User: The target is a bacterial TusA-related sulfurtransferase: MAVKFEQTGDGAYSLDVRGYSCPHPQMYTKKALEKMAAGDVLTLQFDNPSSGESILAMCESSGNELIDRADGSDGSTWKIQKA

The starting antibody Fv, numbered sequentially along each chain, is: VH: EVQLVESGGGLIQPGGSLRLSCAASGLTLSKNSFSWVRQAPGKGLEWVSVIIDDEIISYADSVKGRFTISRDNSKNTLYLQMNSLRAEDTAVYYCARIGLPYYSWGQGTLVTVSS VL: DIQMTQSPSSLSASVGDRVTITCQASQDVYKALNWYQQKPGKAPKLLIYDATSLQTGVPSRFSGSGSGTDFTFTISSLQPEDIATYYCQQALDLPLTFGQGTRLEIK

Here is the predicted structure of the unmutated complex.
């Protein structure tokens, strides 16, 4: 499965890392956020439960804000705003 | 079946250069992430370098500026260019696939740096 | 860099014993921690990923627990083929550092 980081609108991006385990989801998310401007929003899809804790912690330590989360049996969709 | 086969190890004098190869089969190199990990004789594992999707490349401080990880997708082969070798670089060098769904390791290639 | 410290450095136990190895991270790595087995003369083999998840094909006597900075690897009933050195590795951030290893021997 290939990682796909895309701009989906003005100041809006998506990243799909479903099917990946640590360390990939948090590393790709960090890389994506580094490419974004302050205030831009990343819609992130992942399905490894352990990755959620790591991504949340990365957000807290870097100042990026989790502004929405939807967790389901098939995975998670989170929105993260670049600080 | 995934297989990783390292080659290019040998005896080299301090200050010399070697290029290690990791030939992959059973997977497409460009869709996977890889690490080089080394193990000095009688010692533990030491992470050396990683390449994730050609966009994330990182090195251990002990090798930064001397080693370069790269890949050739047409040959499905990962490389480690090692310059300015030192005695402390003596080790078995493993290439390893990291990520989905399983980690795979090669059997290693020995690099000996000695006068 | 995140430093990983294993305890003990070596361990002797009898077949059938419960074996426990610990790993401590210098900072919070959440559940981003792997355990490897390396038998003499062989490449390492992944046993546990994400602190608690058993890799496919790994016997159920192996388990992992913990999160944050303190992690435990357990062999519930030691078998003769478990002679190996065991390593933890944090998978949170680069560089992907290993613990120094725990050499396990059979009495």
């Amino acid at each position: 499965m290939a990682v796909k980081f895309e701009q989906t609108g003005d100041g809006a991006y998506s990243l799909d890392v479903r099917g990946y385990s640590c360390p990939h989801p948090q590393m790709y998310t960090k890389k994506a956020l580094e490419k974004m401007a302050a205030g831009d929003v990343l819609t992130l899809q992942f399905d490894n439960p352990s990755s959620g804790e790591s991504i949340l912690a990365m957000c807290e330590s870097s100042g990026n804000e989790l502004i929405d989360r939807a967790d389901g049996s098939d995975g998670s969709t989170w929105k993260i705003q670049k600080a | 079946e995934v297989q990783l086969v390292e080659s290019g190890g040998g005896l080299i004098q301090p200050g010399g250069s070697l290029r290690l190869s990791c030939a992959a089969s059973g997977l497409t190199l460009s869709k996977n992430s890889f690490s080089w990990v080394r193990q000095a004789p009688g010692k533990g594992l030491e992470w050396v370098s990683v390449i994730i999707d050609d966009e994330i490349i990182s090195y251990a401080d002990s090798v930064k500026g001397r080693f370069t990880i790269s890949r050739d997708n047409s040959k499905n082969t990962l490389y480690l260019q090692m310059n300015s070798l030192r005695a402390e670089d003596t080790a078995v060098y493993y290439c390893a696939r990291i990520g989905l769904p399983y980690y795979s390791w090669g059997q290693g290639t020995l690099v000996t740096v000695s006068s | 860099d995140i430093q990983m410290t294993q305890s003990p450095s070596s361990l002797s136990a009898s077949v059938g014993d419960r074996v426990t190895i610990t790993c401590q991270a210098s900072q919070d790595v959440y559940k981003a921690l792997n355990w490897y087995q390396q038998k003499p003369g062989k490449a390492p083999k992944l046993l546990i990923y994400d602190a608690t998840s058993l890799q496919t094909g790994v016997p159920s006597r192996f388990s992992g627990s913990g999160s944050g900075t303190d992690f435990t690897f357990t062999i519930s009933s030691l078998q003769p083929e478990d002679i190996a050195t065991y390593y933890c590795q944090q998978a949170l951030d680069l560089p992907l550092t290993f613990g120094q290893g725990t050499r396990l021997e059979i009495k």

Reply: All structures and binding outcomes here are computed predictions, not measurements.

User: What does VH I98F do?

Reply: VH I98, in CDR-H3, rests against target H24. The mutation is predicted to weaken binding, so the starting design remains the current lead. The mutant has no reliable modelled pose, but a rigid aromatic ring may fit this spot less well than isoleucine.

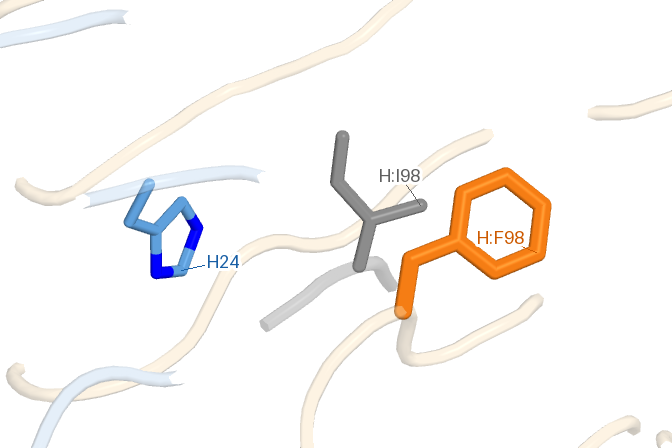
VH I98F beside target H24, with the old side chain gray, the new one orange and the target blue. Throughout, dashed lines are the polar contacts of just the one model drawn; the text follows the consensus of the predictions, so the two can differ.

User: What about VH S33D and L100G with VL L92F?

Reply: VH S33 hydrogen-bonds to target H24, VH L100 lies against target G19 and Y20, and VL L92 touches target S54. This mutant comes out ahead in the prediction and becomes the current lead. VH D33 hydrogen-bonds to both target H24 and Y28, while VL F92 still meets target S54. In CDR-H3, the backbones of VH G99 and G100 bond to target S21 and H24 respectively, and VH P101 meets target S21. Aspartate offers two acceptor oxygens, and glycine may let the loop settle closer, though this mutant cannot separate their contributions.

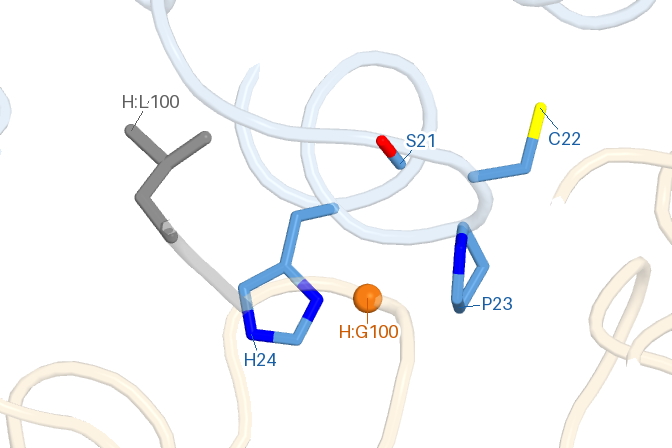
VH L100G near target S21 through H24, with the old binder overlaid on the new pose.

User: How does VH V50Y fare on that background?

Reply: VH V50, in CDR-H2, has no consistent target contact. Tyrosine is predicted to be deleterious. It makes no lasting contact either, although VH I52 now reaches target M27 and the VL K31 backbone bonds to target S50. These contacts do not explain the loss.

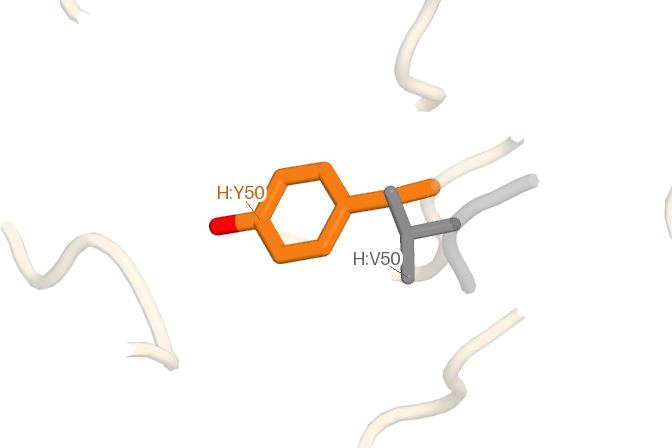
VH V50Y, with no target residue near enough to draw.

User: And VH I52L, I98L and G99L together?

Reply: VH I52 touches target H24 and Y28, VH I98 touches target H24, and VH G99 bonds backbone to backbone with target S21. The mutant comes out behind the current lead in the prediction, without a dependable pose. A side chain at VH 99 might disturb a loop shape that suits glycine.

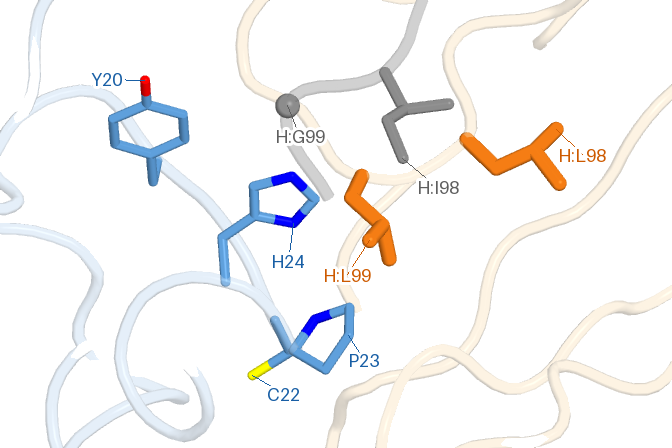
VH G99L and I98L overlaid on the earlier pose, near target Y20, C22, P23 and H24.

User: What happens with VH D33E plus VL A91T and F92L?

Reply: VH D33 bonds to target H24 and Y28, while VL A91 and F92, in CDR-L3, meet target C22 and S54 respectively. The combination is predicted to weaken binding greatly. Its placement is uncertain, but glutamate could overshoot the hydrogen-bond partners, and branched threonine could crowd target C22.

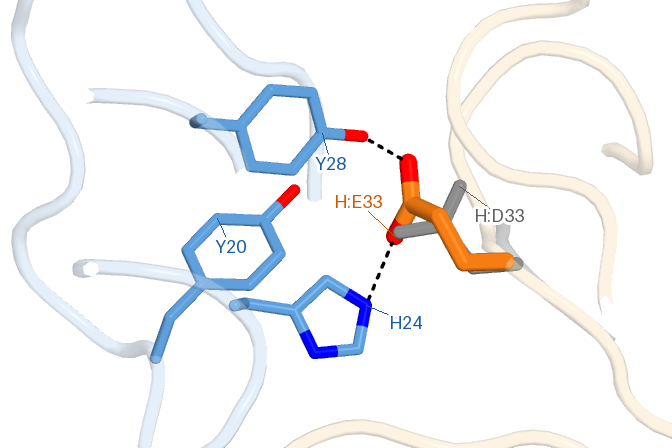
VH D33E with target Y20, H24 and Y28.

User: How about VH D53P and G99L with VL Y30F?

Reply: VH D53 sits against target Y28, VH G99 bonds to the target S21 backbone, and VL Y30 leans on target E53. This set is predicted to be strongly deleterious, and no trustworthy complex emerges. Adding proline and removing glycine both restrict the backbone, which may distort two binding loops.

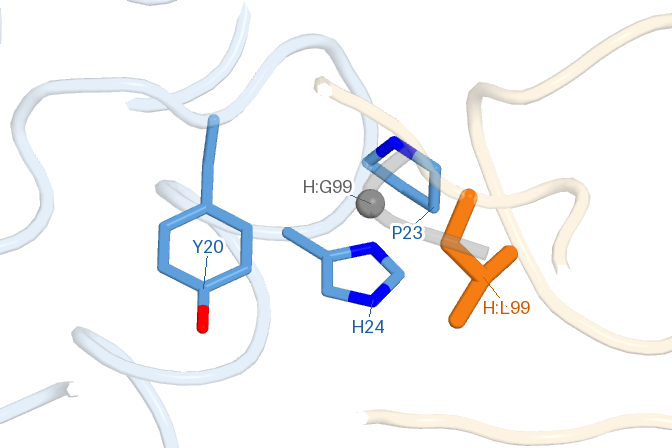
VH G99L overlaid on the earlier pose, near target Y20, P23 and H24.

User: What of VH I56F and G99F with VL A91S and F92Y?

Reply: VH I56 contacts target M27 and K31, and VH G99 bonds to target S21. VL A91 and F92 touch target C22 and S54. The mutant comes out far behind in the prediction. Its contacts are unresolved, though bulk at VH 99 is again a possible cause.

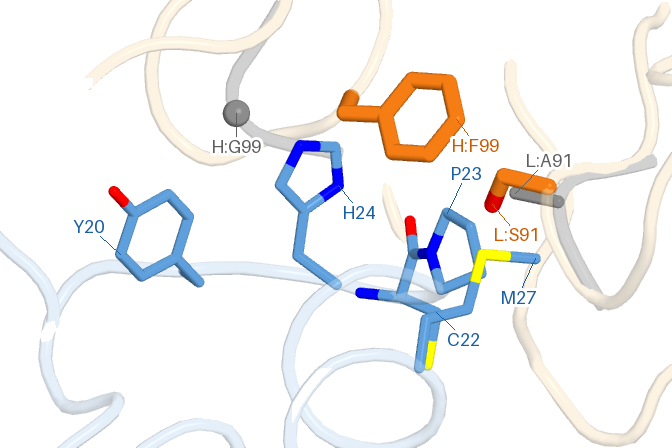
VH G99F and VL A91S overlaid on the earlier pose, near target Y20, C22, P23, H24 and M27.

User: Suppose VH D33E and G99N are combined with VL K31E and D50E?

Reply: Hydrogen bonds link VH D33 to target H24 and Y28, VH G99 to target S21, and VL D50 to target N48. VL K31 only grazes target S50 and E53. These mutations are predicted to weaken binding, and the pose is uncertain. Longer acids may misalign the hydrogen bonds, and VL E31 could repel target E53.

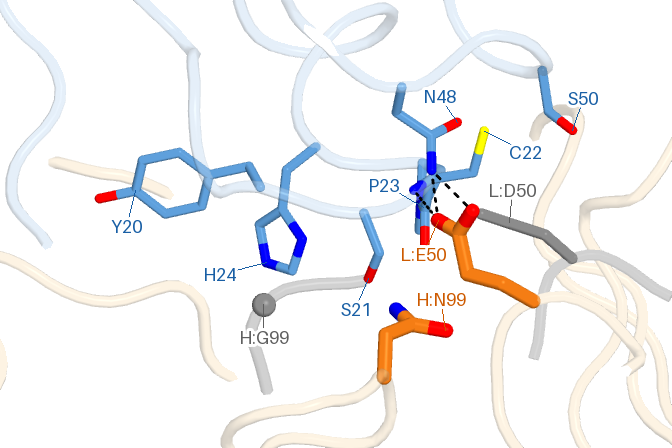
VL D50E and VH G99N with target Y20 through H24, N48 and S50.

User: What does VH D33S do alone?

Reply: It returns serine to the CDR-H1 position where aspartate bonds to target H24 and Y28. The reversion is predicted to be deleterious. Serine still touches target H24 but makes neither bond, and the pose shifts. VH G99 and G100 lose their backbone bonds, and VH P101 leaves target S21. This isolates a contribution from aspartate, which probably holds the target where CDR-H3 can engage it.

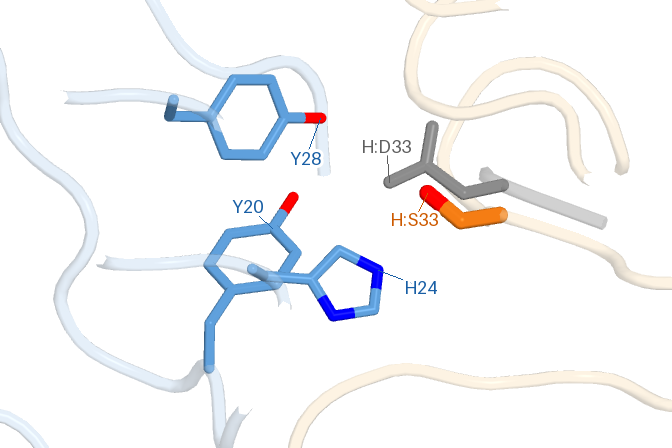
VH D33S with target Y20, H24 and Y28.

User: And VH I52L and E55M with VL D50Y and L94I?

Reply: VH I52 touches target H24 and Y28, and VH E55 forms a salt bridge with target K35. VL D50 bonds to target N48, and VL L94 rests on target M27. In the prediction this mutant falls far behind, with no credible pose. Removing both acids plausibly sacrifices their polar pairings.

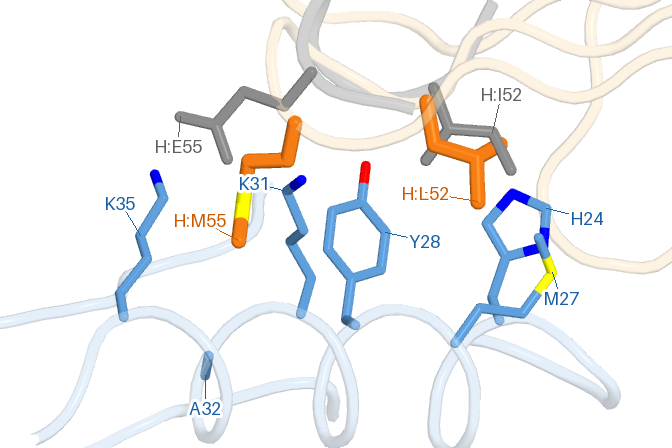
VH E55M and I52L near target H24, M27, Y28, K31 and K35.

User: What follows from VH D33P, I98R and G99P?

Reply: VH D33 bonds to target H24 and Y28, VH I98 lies against target H24, and VH G99 bonds to target S21. The trio is predicted to weaken binding sharply. No reliable pose shows why, but proline has neither a carboxylate nor a backbone NH, and arginine brings charge to a nonpolar contact.

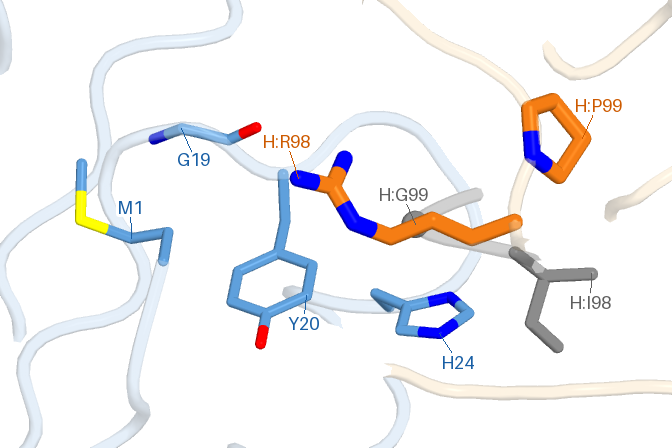
VH G99P and I98R overlaid on the earlier pose, near target M1, G19, Y20 and H24.

User: How do VH I52V, E55W and P101Y fare with VL D50L?

Reply: VH I52 meets target H24 and Y28, VH E55 pairs with target K35, VH P101 touches target S21, and VL D50 bonds to target N48. The changes are predicted to be highly deleterious, leaving the binding mode unresolved. The same two acids are removed again, and losing proline may also loosen CDR-H3.

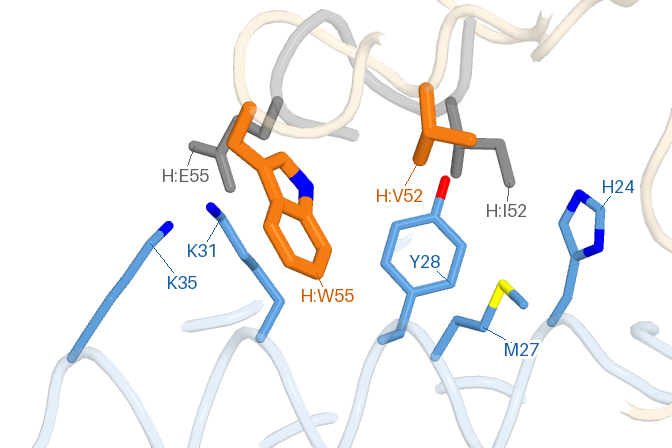
VH E55W and I52V overlaid on the earlier pose, near target H24, M27, Y28, K31 and K35.

User: What about VH I52L by itself?

Reply: VH I52, in CDR-H2, lies against target H24 and Y28. Leucine is predicted to strengthen binding, and this mutant becomes the current lead. VH L52 keeps both contacts and adds target M27. New packing also joins VH D33 to target H24, VH I56 to target Y28, and VL Y30 to target S50. Branching farther from the backbone probably fits this helix better. The earlier losses in mutants containing VH I52L therefore seem to depend on the accompanying mutations.

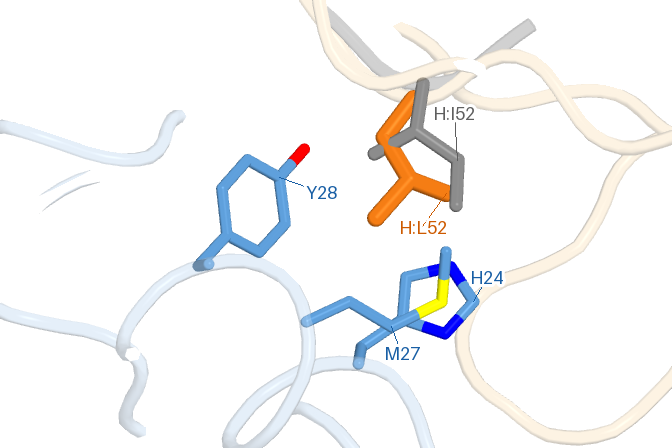
VH I52L with target H24, M27 and Y28.

User: From there, what do VH L29E, N32Y, V50M and I56F do?

Reply: VH L29 and N32 have no consistent target contact, VH V50 skims target M27, and VH I56 touches target M27, Y28 and K31. The set is predicted to be beneficial, so all four join the current lead. VH F56 covers target M27 and K31, VH E29 brushes target M1, VH M50 brushes target P23, and VH Y32 makes no lasting contact. VH D33 gains packing against target Y28, while VL D93 loses a hydrogen bond to target Q26. Phenylalanine may suit the methionine and the lysine's hydrocarbon stem, but no single mutation can take the credit.

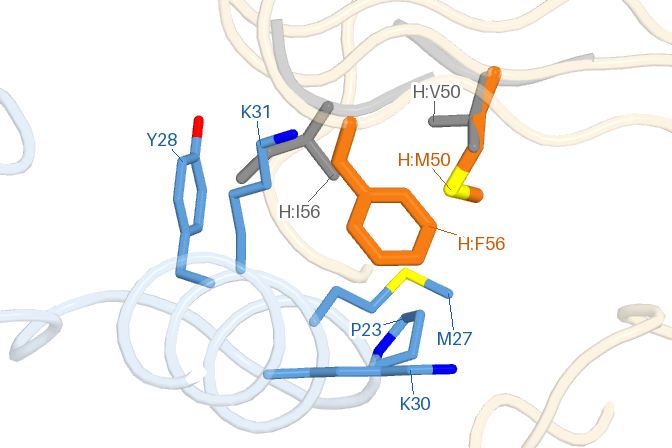
VH I56F and V50M with target P23, M27, Y28, K30 and K31.

User: What does VH I98F do in this setting?

Reply: VH I98 still rests against target H24. Here the mutant comes out far behind the current lead in the prediction. The pose shifts, with the VH F98 backbone bonding to target H24 and VH Y103 to target S21, while VH D33 and D53 both lose hold of target Y28. The larger ring apparently displaces the helix, costing more than the new bonds return.

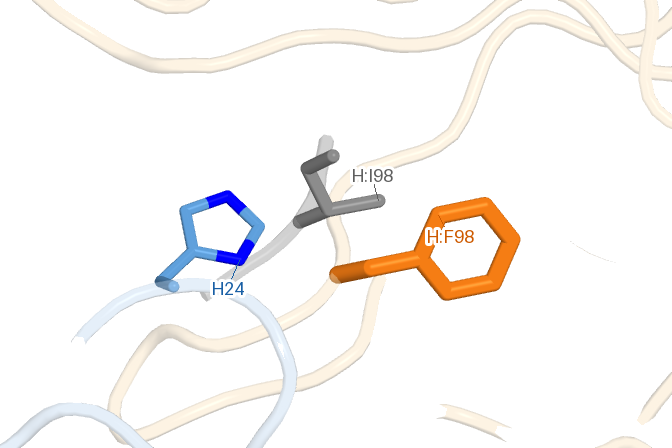
VH I98F beside target H24.

User: And VH K31N and D33Y with VL A32G and L94Y?

Reply: VH K31 grazes target A2, and VH D33 bonds to and lies against target H24 and Y28. VL A32 touches target C22, and VL L94 touches target M27. The mutations are predicted to weaken binding substantially. In a shifted pose, VH Y33 touches target H24 without either hydrogen bond, VL G32 hardly reaches target C22, and VL Y94 stays on target M27. VH G100 also loses its bond to target H24. New contacts, including VH N31 with target A2 and Y20, apparently cannot replace that central network.

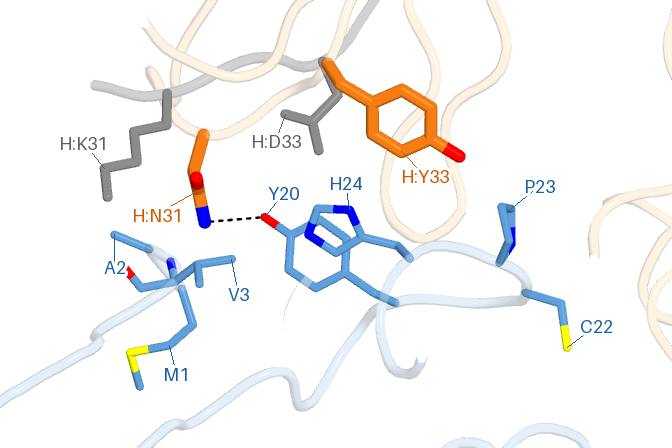
VH D33Y and K31N near target A2, Y20, C22, P23 and H24.

User: Which design is best overall?

Reply: The best in the predictions carries VH L29E, N32Y, S33D, V50M, I52L, I56F and L100G, plus VL L92F: VH: EVQLVESGGGLIQPGGSLRLSCAASGLTESKYDFSWVRQAPGKGLEWVSMILDDEFISYADSVKGRFTISRDNSKNTLYLQMNSLRAEDTAVYYCARIGGPYYSWGQGTLVTVSS VL: DIQMTQSPSSLSASVGDRVTITCQASQDVYKALNWYQQKPGKAPKLLIYDATSLQTGVPSRFSGSGSGTDFTFTISSLQPEDIATYYCQQAFDLPLTFGQGTRLEIK

It is predicted to bind far better than the starting design, with moderate confidence in the modelled interface.

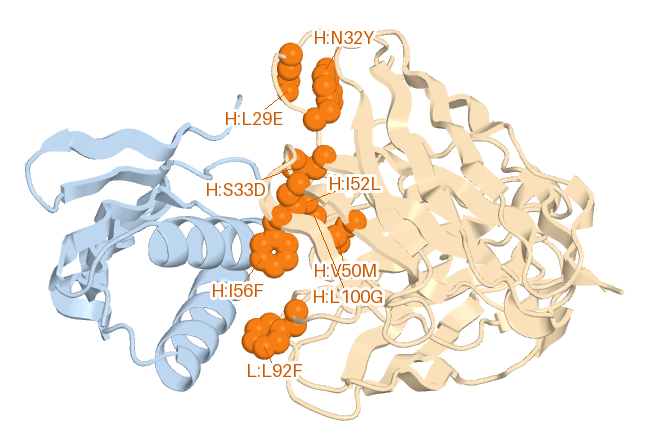
The final complex, with the target pale blue, the binder pale orange and the mutated side chains as orange spheres.

User: What does this target want from a binder?

Reply: The predictions favor a close fit around the target helix bearing H24, M27 and Y28. Aspartate at VH 33 supplies two hydrogen bonds, leucine at VH 52 spans all three residues, and isoleucine at VH 98 suits target H24 better than phenylalanine does. Single mutations support each of these choices.

The remaining preferences rest on combined mutants and contacts, so they are less certain. They include glycines at VH 99 and 100 for backbone bonding, followed by VH P101, and acids at VH 55 and VL 50 facing target K35 and N48. Nonpolar VH F56 and VL L94 cover target M27, small VL A32 and A91 flank target C22, and aromatic VL Y30 and F92 lie along target E53.

The predictions disfavor phenylalanine at VH 98, tyrosine at VH 50, and every tested mutant that replaces VH D33, VH G99, VH E55 or VL D50. Extra contacts elsewhere do not appear to compensate for losing the hydrogen bonds to target H24 and Y28.